Biochemist: A binder has to displace water from its target, which is favourable over greasy side chains but costly around charged ones unless they find partners. How does a small helical protein strike that balance on the rhodanese-like domain-containing protein from Deinococcus irradiatisoli?

The target sequence is: MRPEAATPPNTGPLDWGVLPDPNLLIVDLRAETLRGAEPLSALLPNPSRAVSLAEIEEGQHGLTPADGPLILICERGVRSTLAARFLRADGLEATAFPGGVPALKKT

The starting binder, a 74-residue minibinder, is: NSEEAEERMFSSGFMLSLINMLKDDVEKDPEMRRIAEKIRNGTASDYEKARFLTFAYRQDEEKVERELLKMLNQ

Modelled complex:
């Protein structure tokens, strides 16, 4: 059996301006004020979950392999890059979205 | 792209530059002093490197980002 869902997720390196696979969970690292001012739901169809870099560093994130491959987004890409490294150390598949939220608007 | 930026962030050159730029902040923190020495010696784990970078970002986010952009343009 070769189901259509076998198409590999878009979890490899991301280019500027290329949108992530809409089925992947987005981890939003931005502070509440920025999340409220510009919700990801207005920019992307993906499900999203707010988790801070501090929570990820401490292992207090609640993310598991069952959540699937993860895309990390922040303001500029630095926090998401760090978060992705921590999540990979926890055994998760995680990729940082380069350039953060401003890069989403360049598409 | 994210791969190039991540490779640069975890490069020894970038981390050594940050240790120098944030020397006073590193000196005040015993754990960061320990990790900085391991970075200088090339023995820091990926986890320890991520912890140091997170510490550096917390001290001065703008300075870290300026240095990263500078090194990506080299």
């Amino acid at each position: 059996m070769r189901p259509e869902a076998a198409t590999p997720p878009n979890t490899g390196p991301l280019d500027w301006g290329v949108l992530p696979d809409p089925n992947l969970l987005i981890v939003d690292l931005r502070a509440e004020t920025l999340r409220g001012a510009e919700p990801l739901s207005a920019l992307l169809p993906n499900p999203s979950r707010a988790v801070s870099l501090a929570e990820i560093e401490e292992g207090q994130h609640g993310l598991t392999p069952a959540d699937g491959p993860l895309i990390l987004i922040c303001e500029r890409g630095v926090r998401s890059t760090l978060a992705a490294r921590f999540l990979r150390a926890d055994g998760l598949e995680a990729t940082a979205f380069p350039g953060g939220v401003p890069a989403l608007k360049k598409t | 792209n994210s791969e190039e930026a991540e490779e640069r962030m975890f490069s020894s050159g970038f981390m050594l530059s940050l240790i120098n730029m944030l020397k006073d902040d590193v000196e005040k923190d015993p754990e960061m002093r320990r990790i900085a020495e391991k970075i200088r010696n090339g023995t820091a784990s990926d986890y320890e490197k991520a912890r140091f970078l997170t510490f550096a970002y917390r001290q001065d986010e703008e300075k870290v980002e300026r240095e990263l952009l500078k090194m990506l343009n080299q």

Structural biologist: Every structure here is a computer model, and every binding outcome is a prediction drawn from those models, with nothing measured. Each design is compared with the parent, meaning the best so far. The starting binder has no reliable placement on the target, so its contacts are unknown.

Biochemist: The first design shortens binder acids with E6D in helix 1 and E65D in helix 5. Is that likely to harm binding?

Structural biologist: Yes, it is predicted to be harmful. The placement stays uncertain, so no contact explains the loss, and the parent stays.

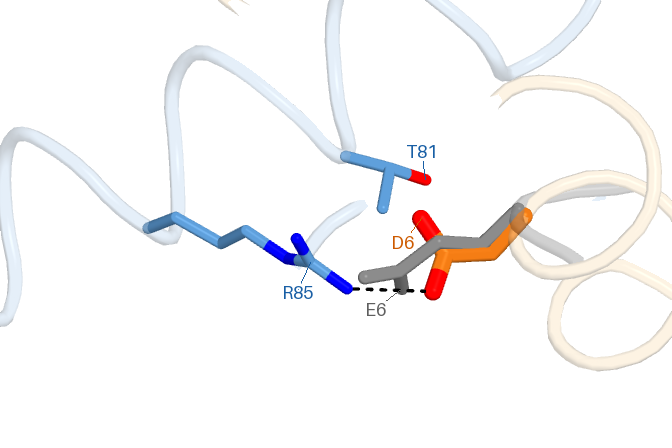
E6D near target T81 and R85, with the old binder overlaid on the new pose, the old side chain gray, the new one orange and target residues blue. In every panel, a dashed line is a polar contact in that particular model; the discussion ignores those that don't recur across predictions.

Biochemist: How does E6P, with E61D in helix 5, stack up against the parent?

Structural biologist: Behind it in the predictions, again without a dependable pose. Proline lacks the backbone NH that helices use for hydrogen bonding and may disturb helix 1, but the swaps cannot be separated.

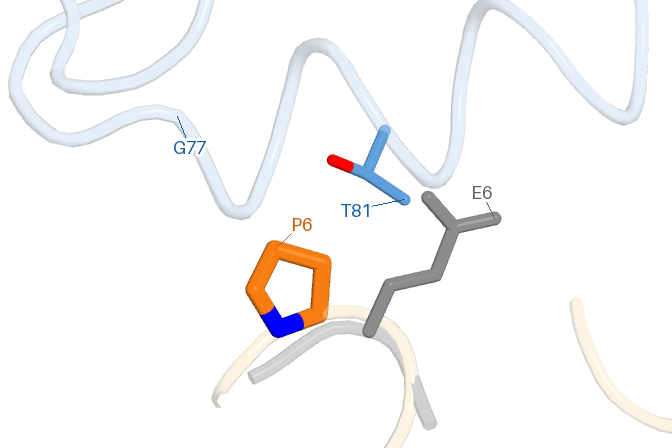
E6P near target G77 and T81, with the old binder overlaid on the new pose.

Biochemist: Does pairing F10Y in helix 1 with E61D sacrifice binding strength?

Structural biologist: Yes, predicted strength drops. The ring gains a hydroxyl and the acid gets shorter, but the model is too unsure of the complex to show which matters.

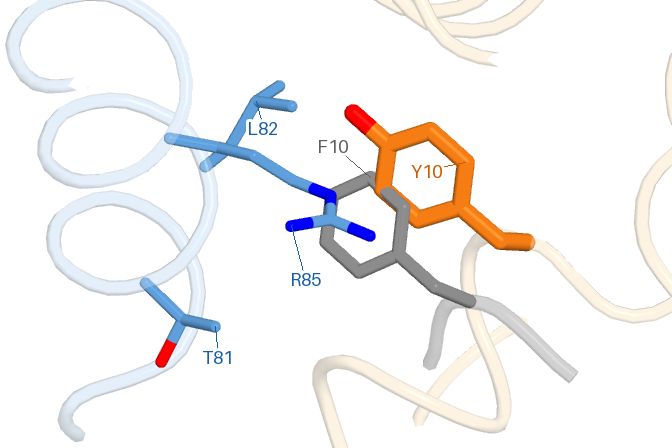
F10Y with target T81, L82 and R85.

Biochemist: Is F10E alone worth synthesizing if I want tighter binding?

Structural biologist: No, it is expected to bind worse. There is still no trustworthy pose, though trading a large hydrophobic ring for a charge could remove useful packing.

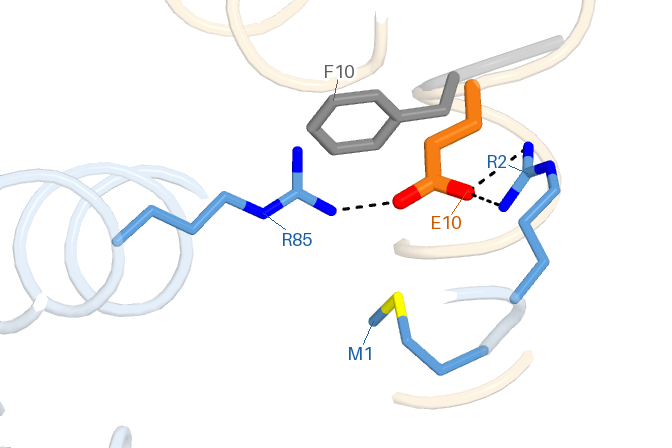
F10E near target M1, R2 and R85, with the old binder overlaid on the new pose.

Biochemist: F10L keeps that position hydrophobic. Does it strengthen binding?

Structural biologist: No, predicted binding weakens, and the pose remains unresolved. Greasiness alone seems insufficient, so phenylalanine's size or flat shape may matter.

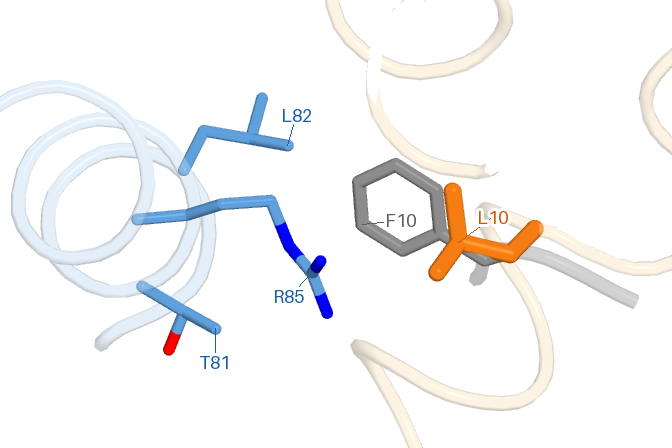
F10L with target T81, L82 and R85.

Biochemist: Do E3Q in helix 1 and Y57Q in helix 4 together favour or disfavour binding?

Structural biologist: Neither, by the predictions. A charge and an aromatic ring give way to amides, but with neither binder reliably placed, that says little about these positions.

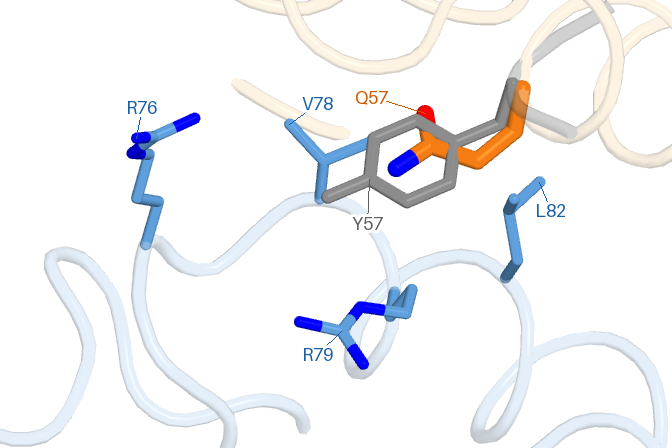
Y57Q with target R76, V78, R79 and L82.

Biochemist: Is F10L combined with E61V likely to be harmful?

Structural biologist: Yes, likely harmful, with no credible placement. F10L already falls behind by itself, and valine at binder position 61 does not rescue it. The starting binder remains the parent.

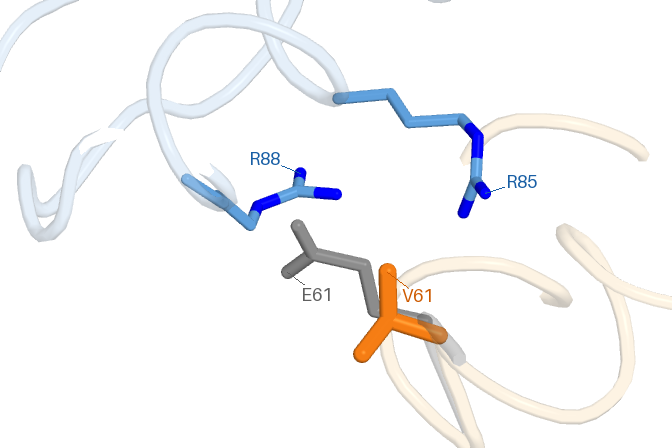
E61V near target R85 and R88, with the old binder overlaid on the new pose.

Biochemist: How does A50M with T54A, both in helix 4, compare with the parent?

Structural biologist: It is predicted to come out ahead, and becomes the new parent. The binder now has a well-defined pose. Its M50 lies against target L82, R85 and F86, and its A54 against target F86. Methionine is long and flexible, so it plausibly fills out this hydrophobic patch where alanine falls short. The smaller residue at 54 could help too, since the swaps arrive together.

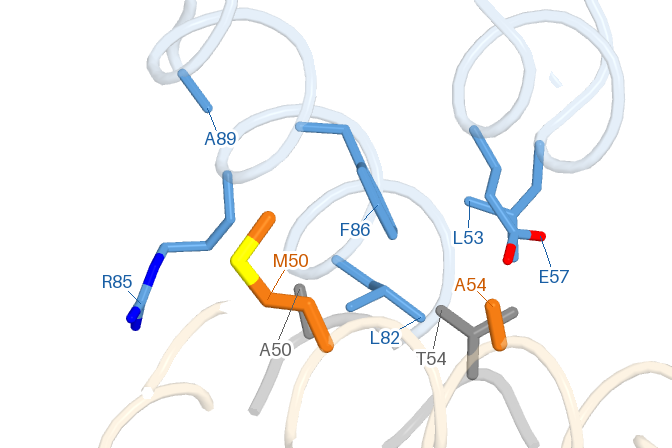
A50M and T54A with target L53, E57, L82, R85, F86 and A89.

Biochemist: In this parent, binder F10 rests on target R85, and M50 covers target L82, R85 and F86. Do F10I and M50G sacrifice strength?

Structural biologist: Yes, the predicted loss is large, and the defined pose disappears. Glycine offers no side chain and tends to loosen helices, while isoleucine lacks a flat face to lay against arginine. Either or both could be responsible.

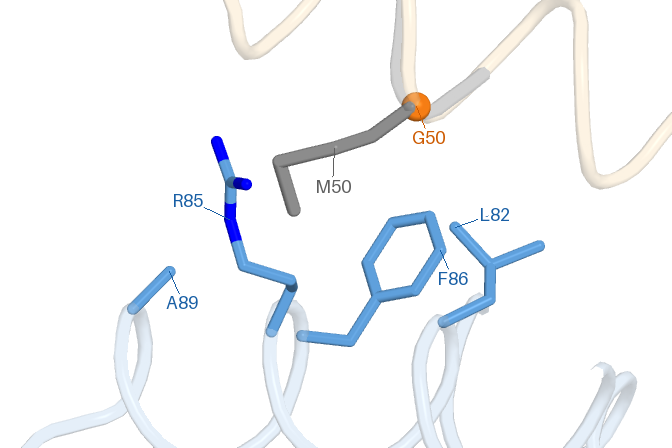
M50G with target L82, R85, F86 and A89, the variant overlaid on the parent's pose.

Biochemist: Binder E65 packs against target R76 and forms a salt bridge with it. Is E65D worth making for tighter binding?

Structural biologist: Probably not, as predicted binding looks unchanged. The shorter D65 still touches R76 but loses the bridge, and binder D46 loses its bridge to target R85. Those pairings seem dispensable here, perhaps because water competes for exposed charges. The parent stays.

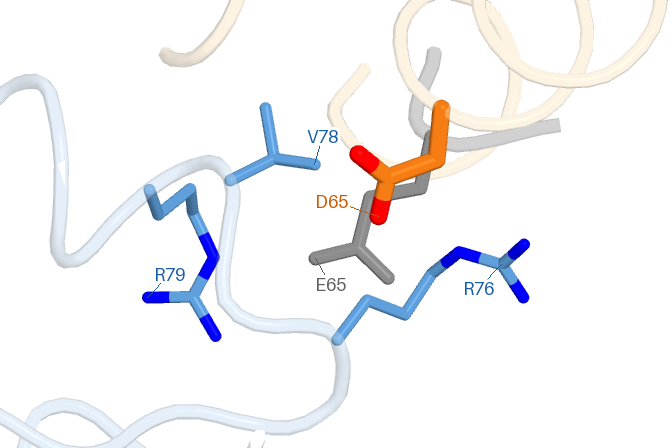
E65D with target R76, V78 and R79.

Biochemist: Binder N1, at the loose end of the chain, grazes target L14, while M9 in helix 1 sits on target V78, T81 and L82. Do N1M and M9F strengthen binding?

Structural biologist: No, computed binding stays about the same, so neither is kept. F9 holds V78 and L82, while the new M1 touches V78 and T81. Binder E61 gains a salt bridge to target R76, and D46 loses its bridge to target R85. The same patch stays covered, which may explain the even result.

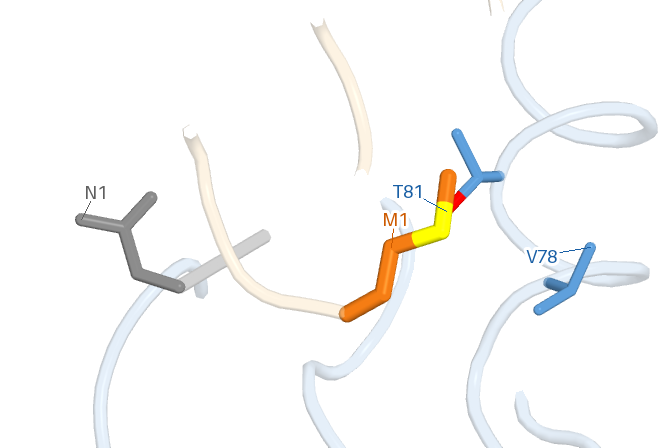
N1M near target V78 and T81, with the old binder overlaid on the new pose.

Biochemist: Binder M50 contacts target L82, R85 and F86, and binder Y57 contacts target V78. Do M50A and Y57F favour or disfavour binding?

Structural biologist: They strongly disfavour it in the predictions, and the binder no longer settles into a reliable pose. That has now happened with both designs that cut M50 down, which points to its bulk, although each includes another swap.

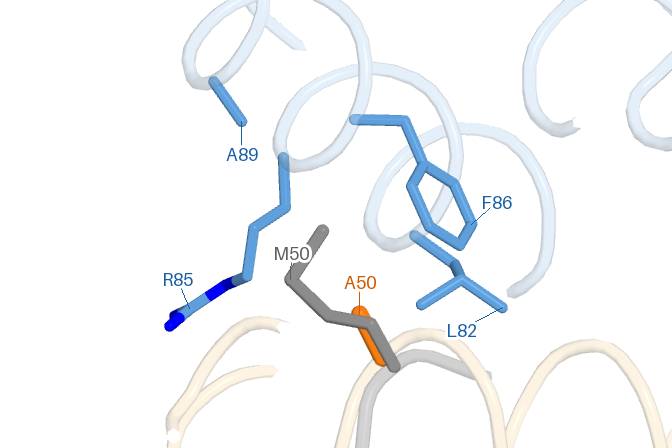
M50A with target L82, R85, F86 and A89.

Biochemist: Binder M9 lies on target V78, T81 and L82, and Y47 in helix 4 lies on target F86. Are M9P and Y47L likely to be harmful?

Structural biologist: Yes, likely very harmful, and the placement becomes uncertain. Proline could distort helix 1 while removing methionine's reach, and leucine gives up an aromatic contact. The blame cannot be divided.

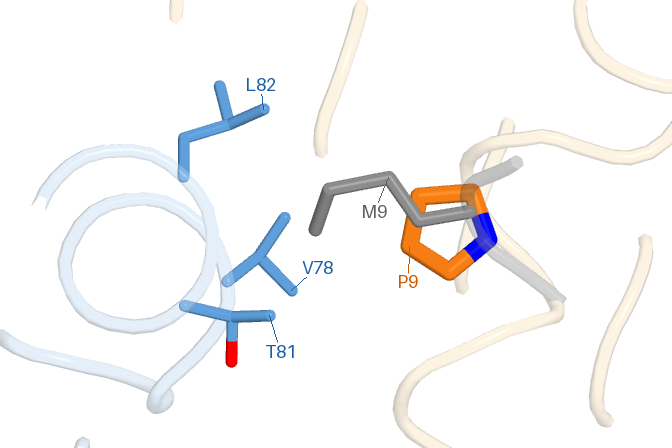
M9P with target V78, T81 and L82.

Biochemist: Binder Y57 touches target V78, and binder E61 forms a salt bridge with target R79. How does Y57F with E61S stack up against the parent?

Structural biologist: Far ahead of it in the predictions, so both swaps carry forward. F57 nestles among target L53, V78, R79 and L82. S61 only brushes R79, and binder E65 takes up a salt bridge with that arginine. Without a hydroxyl to satisfy, the ring may settle more easily among nonpolar groups, while serine may free R79 for E65. Neither swap is tested alone, but Y57F can evidently work when M50 is present.

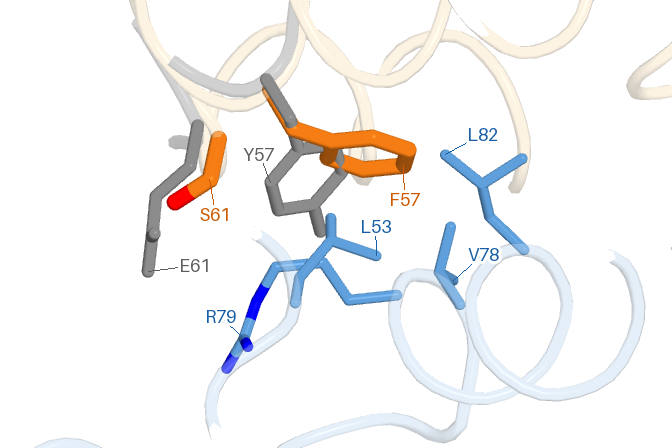
Y57F and E61S with target L53, V78, R79 and L82.

Biochemist: Binder A54 now touches target E57 and F86, and L68 in helix 5 touches target V78. Do A54T and L68F sacrifice strength?

Structural biologist: No, predicted strength is preserved, though the parent stays. T54 packs against target E57 and hydrogen-bonds to it, F68 keeps V78, and binder L69 reaches target R76. Meanwhile binder Y47 loses target F86, and M50 loses target L82, so gains and losses may cancel. Tolerating threonine again hints that M50 matters more than A54.

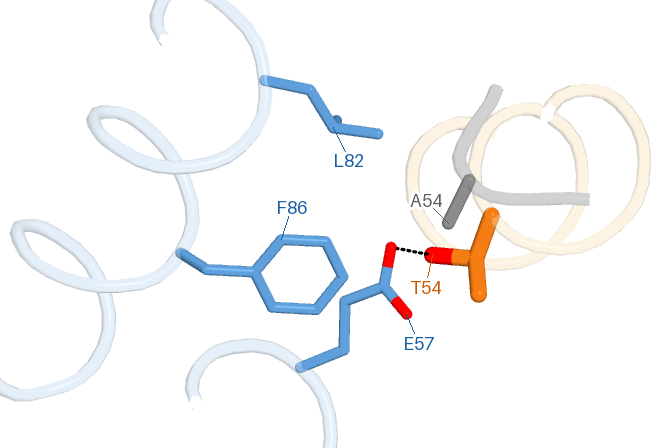
A54T with target E57, L82 and F86.

Biochemist: Binder R66, in helix 5, has no persistent contact with the target. Is R66D worth synthesizing for tighter binding?

Structural biologist: Yes, it is predicted to bind better, and becomes the parent. D66 forms a salt bridge with target R76, and binder L69 packs against the same arginine. This swap stands alone, so it earns the credit. Reversing the charge probably replaces repulsion near the target's arginines with attraction.

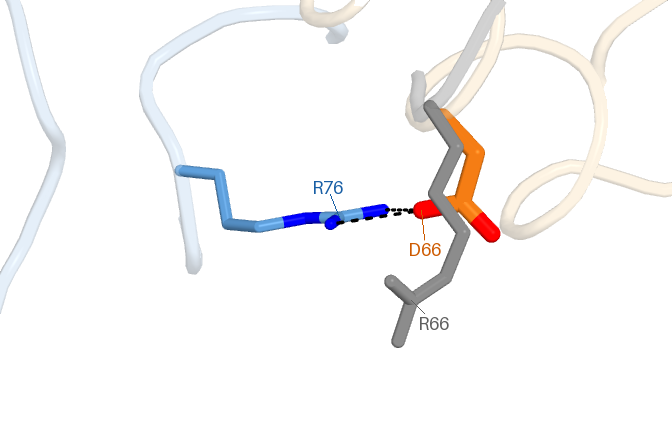
R66D with target R76.

Biochemist: Binder N20, in helix 2, also makes no lasting contact. Does N20K strengthen binding?

Structural biologist: No, modelled binding stays about the same, and the swap is dropped. The lysine finds no steady partner either, so its charge is presumably too remote to matter.

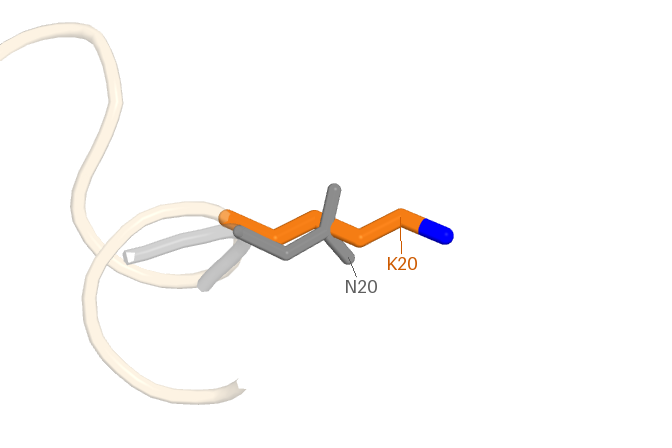
N20K, with no target residue close enough to be drawn.

Biochemist: Binder F57 sits among target L53, V78, R79 and L82. Binder E65 bridges target R76 and R79 and packs against V78. Do F57Y and E65Q favour or disfavour binding?

Structural biologist: They disfavour it by a wide predicted margin. Y57 keeps V78 and R79, even hydrogen-bonding to the latter, but loses target L53 and L82. Q65 has no stable contact. Binder M9 slips off target V78 and T81, and M50 off L82, while binder L72 picks up target G77, V78 and T81. The interface seems to shift, and its new contacts do not compensate. The added hydroxyl, the missing charge or both could be the cause.

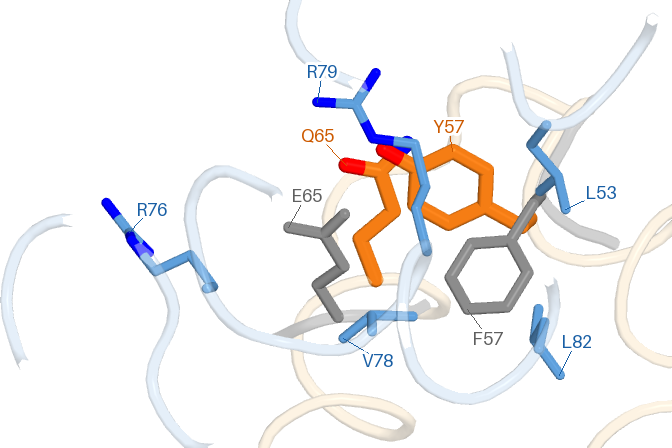
F57Y and E65Q with target L53, R76, V78, R79 and L82.

Biochemist: Binder M9 still covers target V78, T81 and L82. Is M9S likely to harm binding?

Structural biologist: Yes, it is likely harmful. S9 hardly reaches T81 and leaves V78 and L82. Binder E6 loses its packing on target T81 and L69 its packing on target R76, although E65 gains some on R76. A small polar side chain probably cannot cover this patch as methionine does, or as phenylalanine does in the design with N1M.

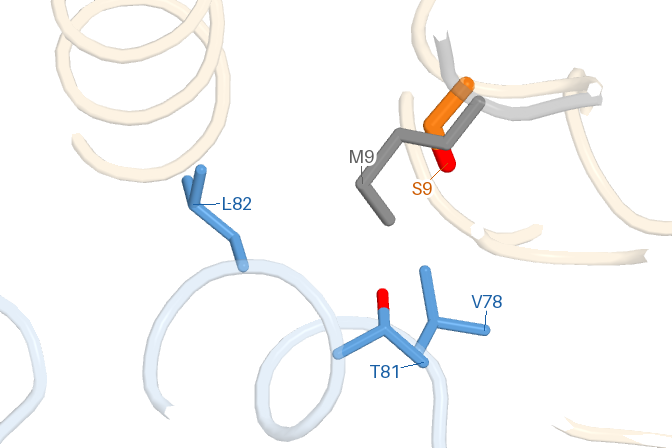
M9S with target V78, T81 and L82.

Biochemist: Which design is best overall?

Structural biologist: The one carrying A50M, T54A, Y57F, E61S and R66D. It is predicted to bind far better than the start, with a confidently modelled interface.

Its sequence is: NSEEAEERMFSSGFMLSLINMLKDDVEKDPEMRRIAEKIRNGTASDYEKMRFLAFAFRQDSEKVEDELLKMLNQ

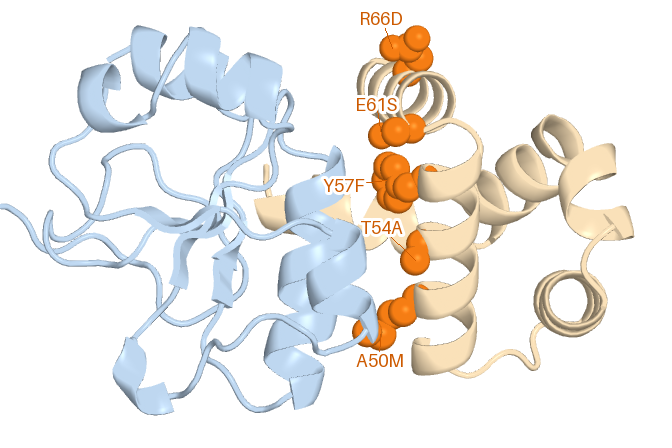
The final complex, with the target pale blue, the binder pale orange and side chains that differ from the start shown as orange spheres.

Biochemist: So what does this target want from a binder?

Structural biologist: The predictions favour a hydrophobic centre bordered by acids. The centre takes a long nonpolar side chain at binder position 50 over target L82, R85 and F86, phenylalanine at 57 among target L53, V78, R79 and L82, and a sizeable hydrophobe at 9 over target V78, T81 and L82. Binder F10 rests on target R85, and binder L53, A54, L68 and L69 complete the packing.

Around the edge, binder D66 pairs with target R76, E65 with R76 and R79, E6 with R85 and R88, and D46 with R85, while binder R58 meets target E57. Of those, D66 has the clearest support. Not every salt bridge is essential, since the model does well with serine at binder position 61.

The predictions argue against small residues at binder positions 9 and 50, replacing F10, and a positive charge at 66. With less certainty, because those swaps come in pairs, they also disfavour proline in helix 1 and combining tyrosine at 57 with an uncharged residue at 65.